User: A tryptophan sits on a helix near the N-terminus of my target, Paenibacillus amidophosphoribosyltransferase. I want to understand what the surface around it asks of a minibinder.

Target: MSIQQLSGLWEGILSYLHPRHTICTACSRPIGMKSRIPGLCSHCIAAIPWIRQPICKVCGRSVECPDCRRAAFAGRQFTFNRSAVRYDTTMRAWLAAYKYNGNEGYSAVIGGILKEGYYRMQQEMSSFYREIWYPDLITWVPASPDRLVSRGFDQAGVIAEDLAGAIKVPCLPMLMRNRHTVKQSTQNRQGRMQNVAGVFSCQPQAEDWLLHIAQAKNSRATSNLYYSLKEQAAKSLPLRILLIDDIYTTGSTINSCAGALQQAARYGHTQAEIFSLTWARS

Starting binder: MSREEREYRRLYRWFKRNGHRLHRIITRERIEKGGISWDLDLSPEARRLLREVLRAYDRLVELKRRYGF

Predicted complex (target, then binder):
Amino acid sequence: MSIQQLSGLWEGILSYLHPRHTICTACSRPIGMKSRIPGLCSHCIAAIPWIRQPICKVCGRSVECPDCRRAAFAGRQFTFNRSAVRYDTTMRAWLAAYKYNGNEGYSAVIGGILKEGYYRMQQEMSSFYREIWYPDLITWVPASPDRLVSRGFDQAGVIAEDLAGAIKVPCLPMLMRNRHTVKQSTQNRQGRMQNVAGVFSCQPQAEDWLLHIAQAKNSRATSNLYYSLKEQAAKSLPLRILLIDDIYTTGSTINSCAGALQQAARYGHTQAEIFSLTWARS
Amino acid sequence: MSREEREYRRLYRWFKRNGHRLHRIITRERIEKGGISWDLDLSPEARRLLREVLRAYDRLVELKRRYGF
């Protein structure tokens, strides 16, 4: 099996090899022959609190969001957030089981729910932009170093890679979490000029990665020898970066990550539009 | 659950994680070399991981054939 065959068949191989789901991960009742979300029975699926019609167009909340109306939020660095589900007691329990148990059953459940959230988001965004909407790059909010040590994996990264494989989009670890607060005055001169001494920064390679993605996208477009100036201008459109996280609360985490990504894009002379897909909306 | 089923489930988790990791490594290396082509030579790191992933694949297929997991 070549590397190209493995990459092209990856989702089919995973589906074939996936351990059988004979009992529901959530309630232990038997699962029928066909389940829309692997690892859940139809009863548990019916109880999922999907956000089907977001009221807030910015954060995807199912009710009006006063935080998104405030002037301070006008400086936000991301375009839209969408969330798959409301964060009720049951969803809190499922996410906890995924984070702390590493259970393969809950991994499939969490990933399946996120994929449904993506397809709903894609439908909505495609209607809004009047074109087939999809991201150029997927990344995720990195777990803290302490959580990586205690859990042994980066839970947002796992579901981000699952999604990226399913929709055939590059997935890169663009962000890292800063360990400790640094002296603000000194670090502002020594750190990244646009980077606030905060929680998140981009990997050192992020600027080059964005430039190469933009060049590859543009190079495919310019392979036509007689490309018009109008078509070249259209191909200078922003790179769409989809940022994955588990929970949207106030948007401060998403906004901080989006700010770091925007700084990397500016340094790389690349325009970026940041979207987020979060598993749950609190 | 049998010993063989526990092995299968553990190996499947490893296979999924490291297949994603391999894809990420290859994607990064191709981007850094200025290409999207799958024909680029793999680094020693990526080649080593590919061999391990393919060994896990073979074992998972064998266990699935033998026990029906």

Advisor: The starting binder is the first template, and any design that improves on the template replaces it. Every structure and effect on binding here is a computational judgment, not a measurement.

User: Is G19D+L22E expected to enhance or reduce affinity?

Advisor: It is expected to reduce it sharply. In the binder's first helix, G19 grazes target W10, and L22 grazes target I3 and L6. The mutant has no reliable bound structure. Acids probably suit these oily neighbours poorly, though neither mutation can be blamed alone.

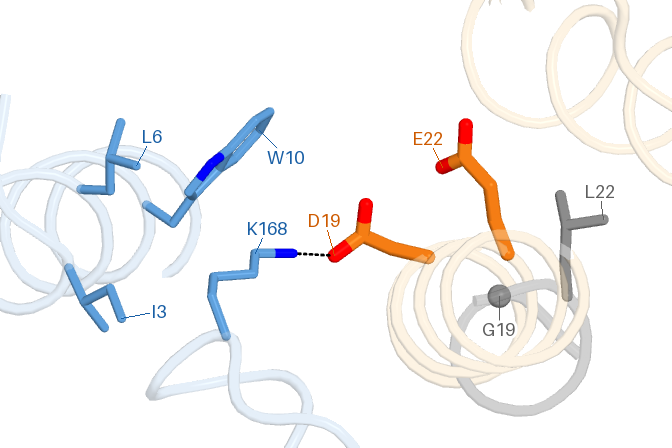
G19D+L22E near target I3, L6 and W10, with old side chains gray, new ones orange and target residues blue. Each close-up shows one of several predicted models, with close polar atoms joined by dashes; a bond that most other predictions lack is treated as absent in the text.

User: Does Y12S+H20V+E32Q+Y57S improve complementarity?

Advisor: No, predicted binding worsens greatly. Binder Y12 and Y57 together cover target I13, L14 and L17, while binder H20 and E32 supply hydrogen bonds. No convincing complex emerges, perhaps because small serines leave that hydrophobic patch uncovered.

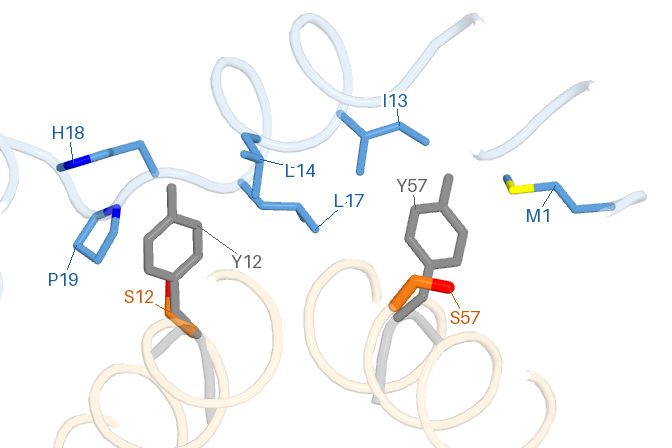
Y12S+Y57S on the template's pose, near target I13, L14 and L17.

User: How does S37H affect recognition of the target?

Advisor: Predicted recognition looks essentially the same. Neither side chain at this binder loop position holds a consistent contact, and the template stays.

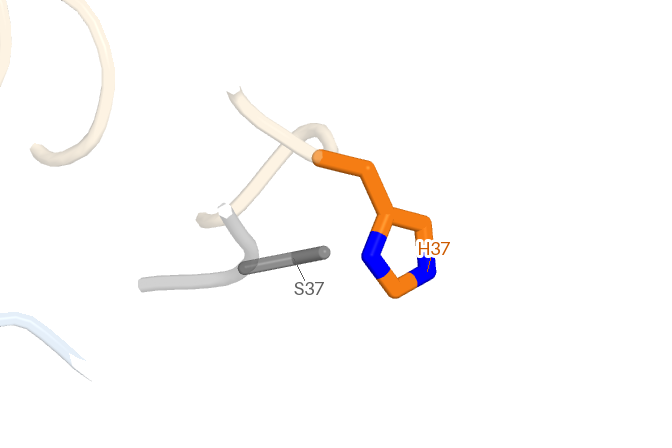
S37H, with the template overlaid on the new pose.

User: Hypothetically, would Y12F+K16R+D39I+Y57N make binding worse or better?

Advisor: Far worse, by prediction, with no dependable placement. Binder Y12 loses the hydroxyl that can bond to target L14's backbone, binder K16's salt bridge to target D162 may be disturbed, and binder Y57 loses its ring. Any of these could contribute.

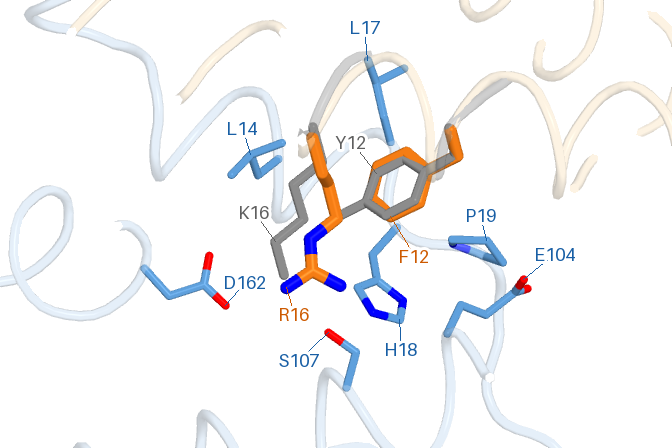
Y12F+K16R on the template's pose, near target L14, L17 and D162.

User: Should H20A+T27M+Y57H+K64Y enhance or reduce affinity?

Advisor: A large reduction is expected. In the template, H20 hydrogen-bonds to target W10 and D162, Y57 rests against target I13 and L17, and K64 bonds to target Y16's backbone. Disturbing both binder helices together may be why no clear pose is found.

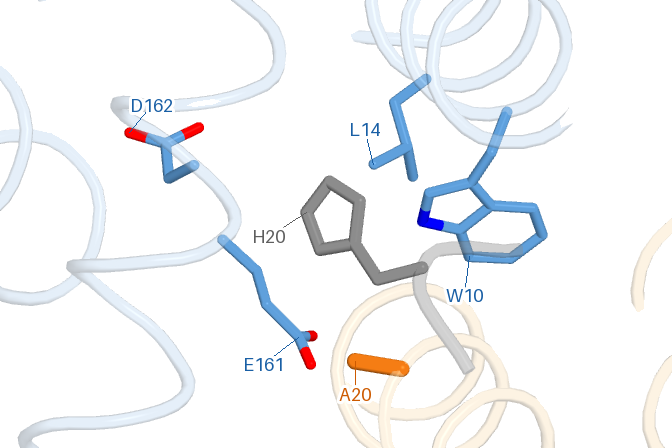
H20A near target W10, E161 and D162.

User: Does H23V+I31L+I36T+S37H improve the fit?

Advisor: Yes, modelled binding improves, and this becomes the template. Binder H23 only brushes target S7, whereas V23 nestles against target L6 and W10, a plausible hydrophobic match. Binder L31 trades target W209 for I3, and binder T36 gains a backbone hydrogen bond to that same I3. Credit cannot be divided, though S37H alone appears neutral.

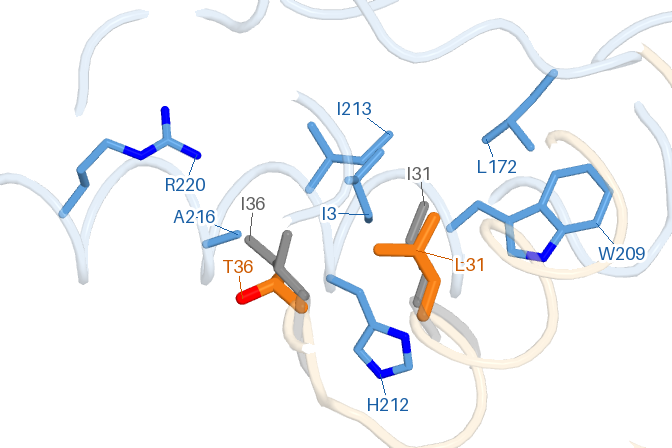
I31L+I36T near target I3, W209, H212 and I213.

User: I wonder what R9H+K16E+R17M+G19N does to recognition.

Advisor: Predicted recognition suffers badly, leaving no trustworthy pose. K16E puts an acid opposite target D162, probably turning attraction into repulsion. Binder R9's contacts with target P19 and R20, and binder R17's with target F153, are also at risk.

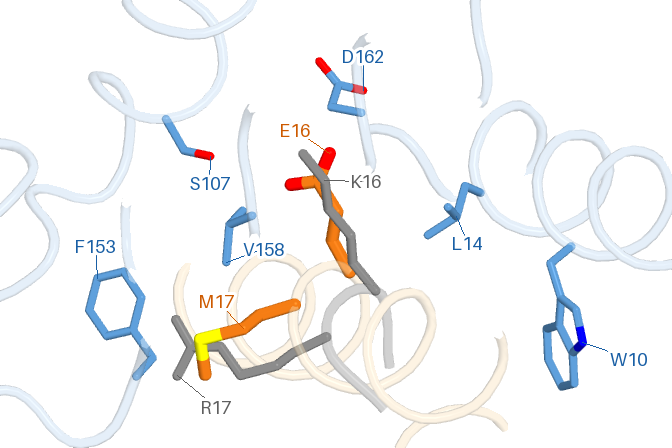
K16E+R17M near target L14, F153 and D162.

User: Would Y12S+K16Y+H20Y+T27M make binding worse or better?

Advisor: Much worse in the prediction. It removes binder Y12's ring from target L14, L17, H18 and P19, and puts bulky tyrosines in place of both binder partners of target D162. Lost packing and charge pairing are likely causes, but there is no reliable complex to inspect.

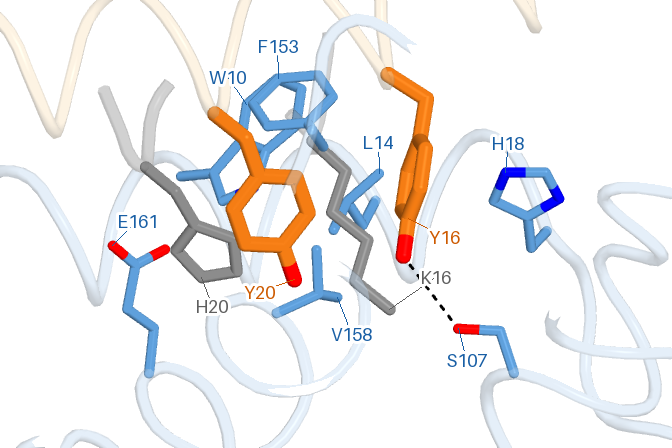
H20Y+K16Y near target W10, L14 and E161.

User: Is H20N expected to be affinity-enhancing or affinity-reducing?

Advisor: Expected to be neither, so the template stands. Asparagine keeps the hydrogen bond to target W10 and the contact with target E161, but drops the bond to target D162, suggesting that bond is dispensable.

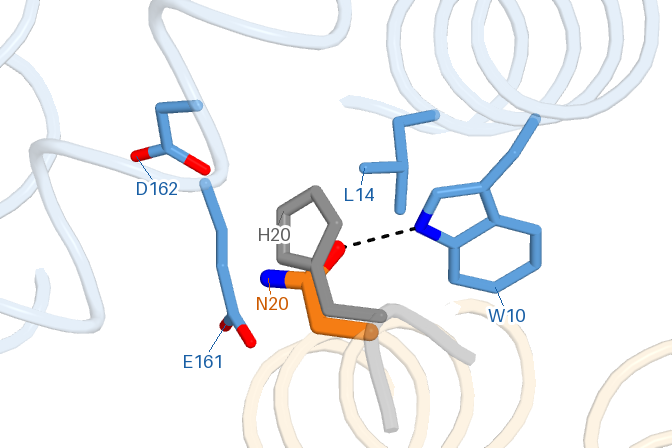
H20N near target W10, E161 and D162.

User: Does R10G+K16L+G34L+F69E improve complementarity?

Advisor: No, computed binding worsens, and the pose is uncertain. Of these binder residues, only K16 has substantial contacts, and leucine cannot reproduce its salt bridge to target D162. The new glycine may also loosen the first helix.

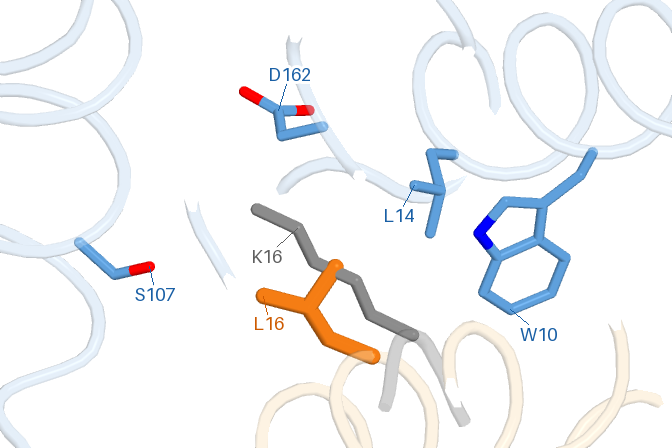
K16L near target L14 and D162.

User: Can you explain the effect of R13F+R28I on recognition?

Advisor: Predicted recognition improves, and both join the template. Binder R28 leans on target W209 alone, while I28 reaches target L172, P173 and W209, a nonpolar patch that probably prefers a branched hydrocarbon. Binder F13 stays against target E104 without arginine's salt bridge. Their separate contributions are unknown.

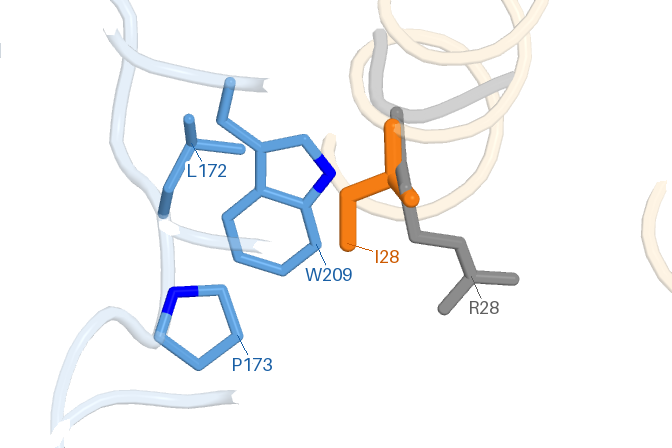
R28I near target L172, P173 and W209.

User: Hypothetically, is binding worse or better with E32D?

Advisor: Neither, as modelled, so it is not kept. The shorter acid at the end of the first helix still hydrogen-bonds to target W209.

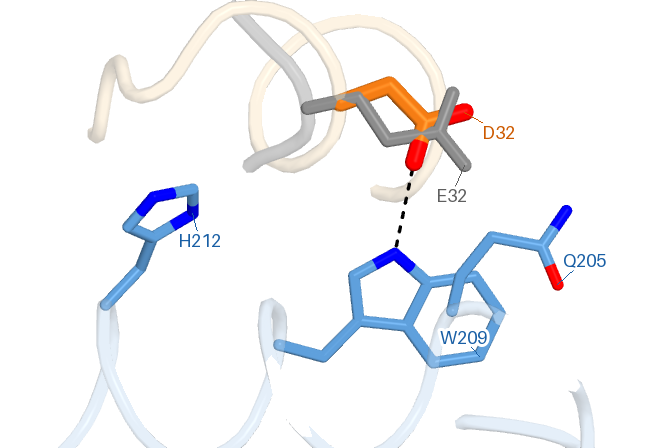
E32D near target Q205, W209 and H212.

User: Should R10V+E32D raise or lower affinity?

Advisor: It is expected to do neither, and the template is unchanged. Binder R10 has no lasting contact, V10 merely skims target E104, and binder D32 preserves the bond to target W209.

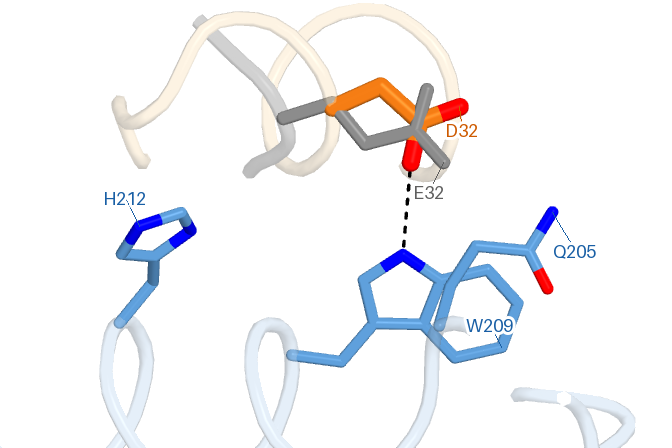
The E32D part of R10V+E32D, near target Q205, W209 and H212.

User: Does G19L improve complementarity?

Advisor: Yes, predicted binding improves, giving a new template. Glycine scarcely reaches target W10, but leucine lies against both W10 and L14 of the target. Filling that gap apparently outweighs losing binder F15's packing and binder H20's hydrogen bond to the tryptophan. The similarly sized aspartate and asparagine appear here only in much poorer designs, which fits a hydrophobic preference, although those carry other mutations.

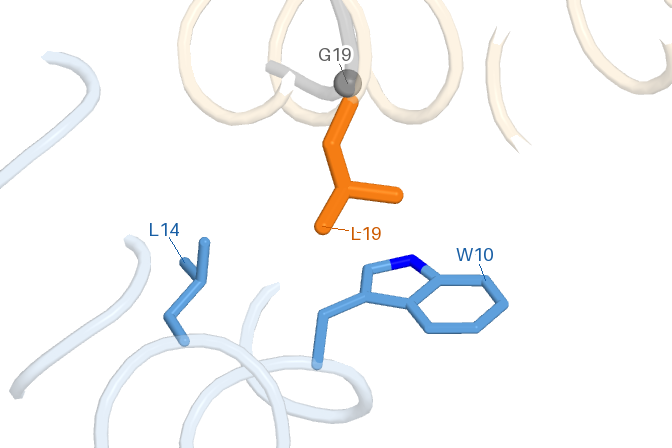
G19L near target W10 and L14.

User: What does R10A+R30T+E32D+D58E mean for recognition?

Advisor: Modelled recognition improves, and all are kept. Binder R30 has no stable contact, whereas T30 meets target I3, and binder T36 regains its backbone bond to that residue. Binder D32 bonds to target W209, which this template's E32 only grazes. Binder A10 and E58 make little or no contact. A snugger fit around target I3 may explain the gain, but no mutation is isolated.

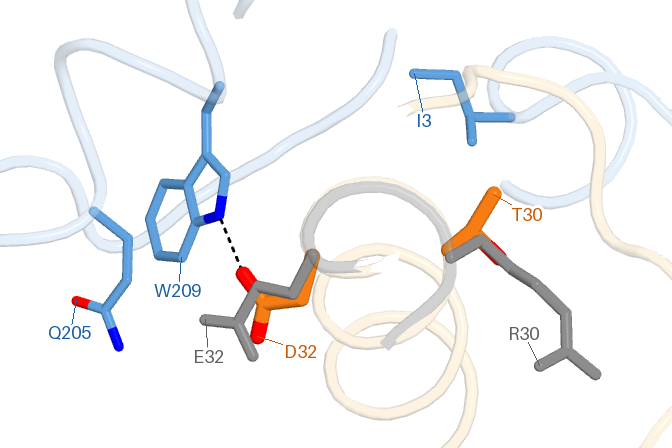
E32D+R30T near target I3, Q205 and W209.

User: Which design is best overall?

Advisor: That last one, predicted to bind far better than the start. It carries R10A+R13F+G19L+H23V+R28I+R30T+I31L+E32D+I36T+S37H+D58E.

Final binder: MSREEREYRALYFWFKRNLHRLVRIITIETLDKGGTHWDLDLSPEARRLLREVLRAYERLVELKRRYGF

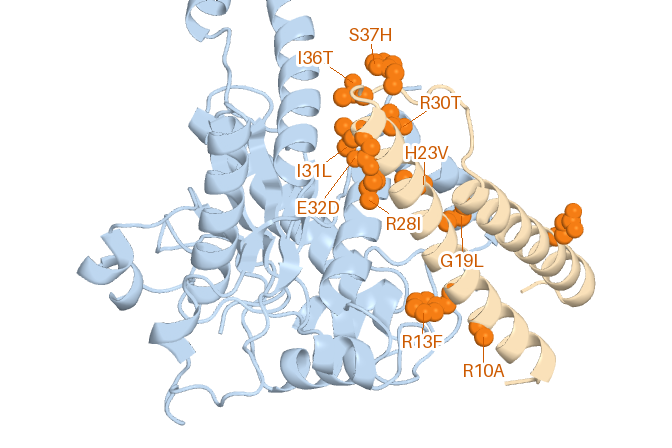
The final complex, with the target pale blue, the binder pale orange and mutated side chains as orange spheres.

User: What does this target want from a binder?

Advisor: The predictions favor hydrophobic cover for the target's N-terminal helix: aromatics at binder positions 12, 15 and 57 around target I13, L14 and L17, leucine at 19 against target W10, and valine at 23 against target L6. They also favor aliphatic side chains at binder 28 and 31 beside target W209, and threonines at 30 and 36 by target I3, though these arrive in combinations.

Binder K16 and R24 supply positive partners for target D162 and E161, respectively. Either acid serves at binder 32, and histidine or asparagine at 20. Judging from combined mutations, the predictions disfavor polar residues at binder 19, replacing K16, or shrinking Y12 and Y57.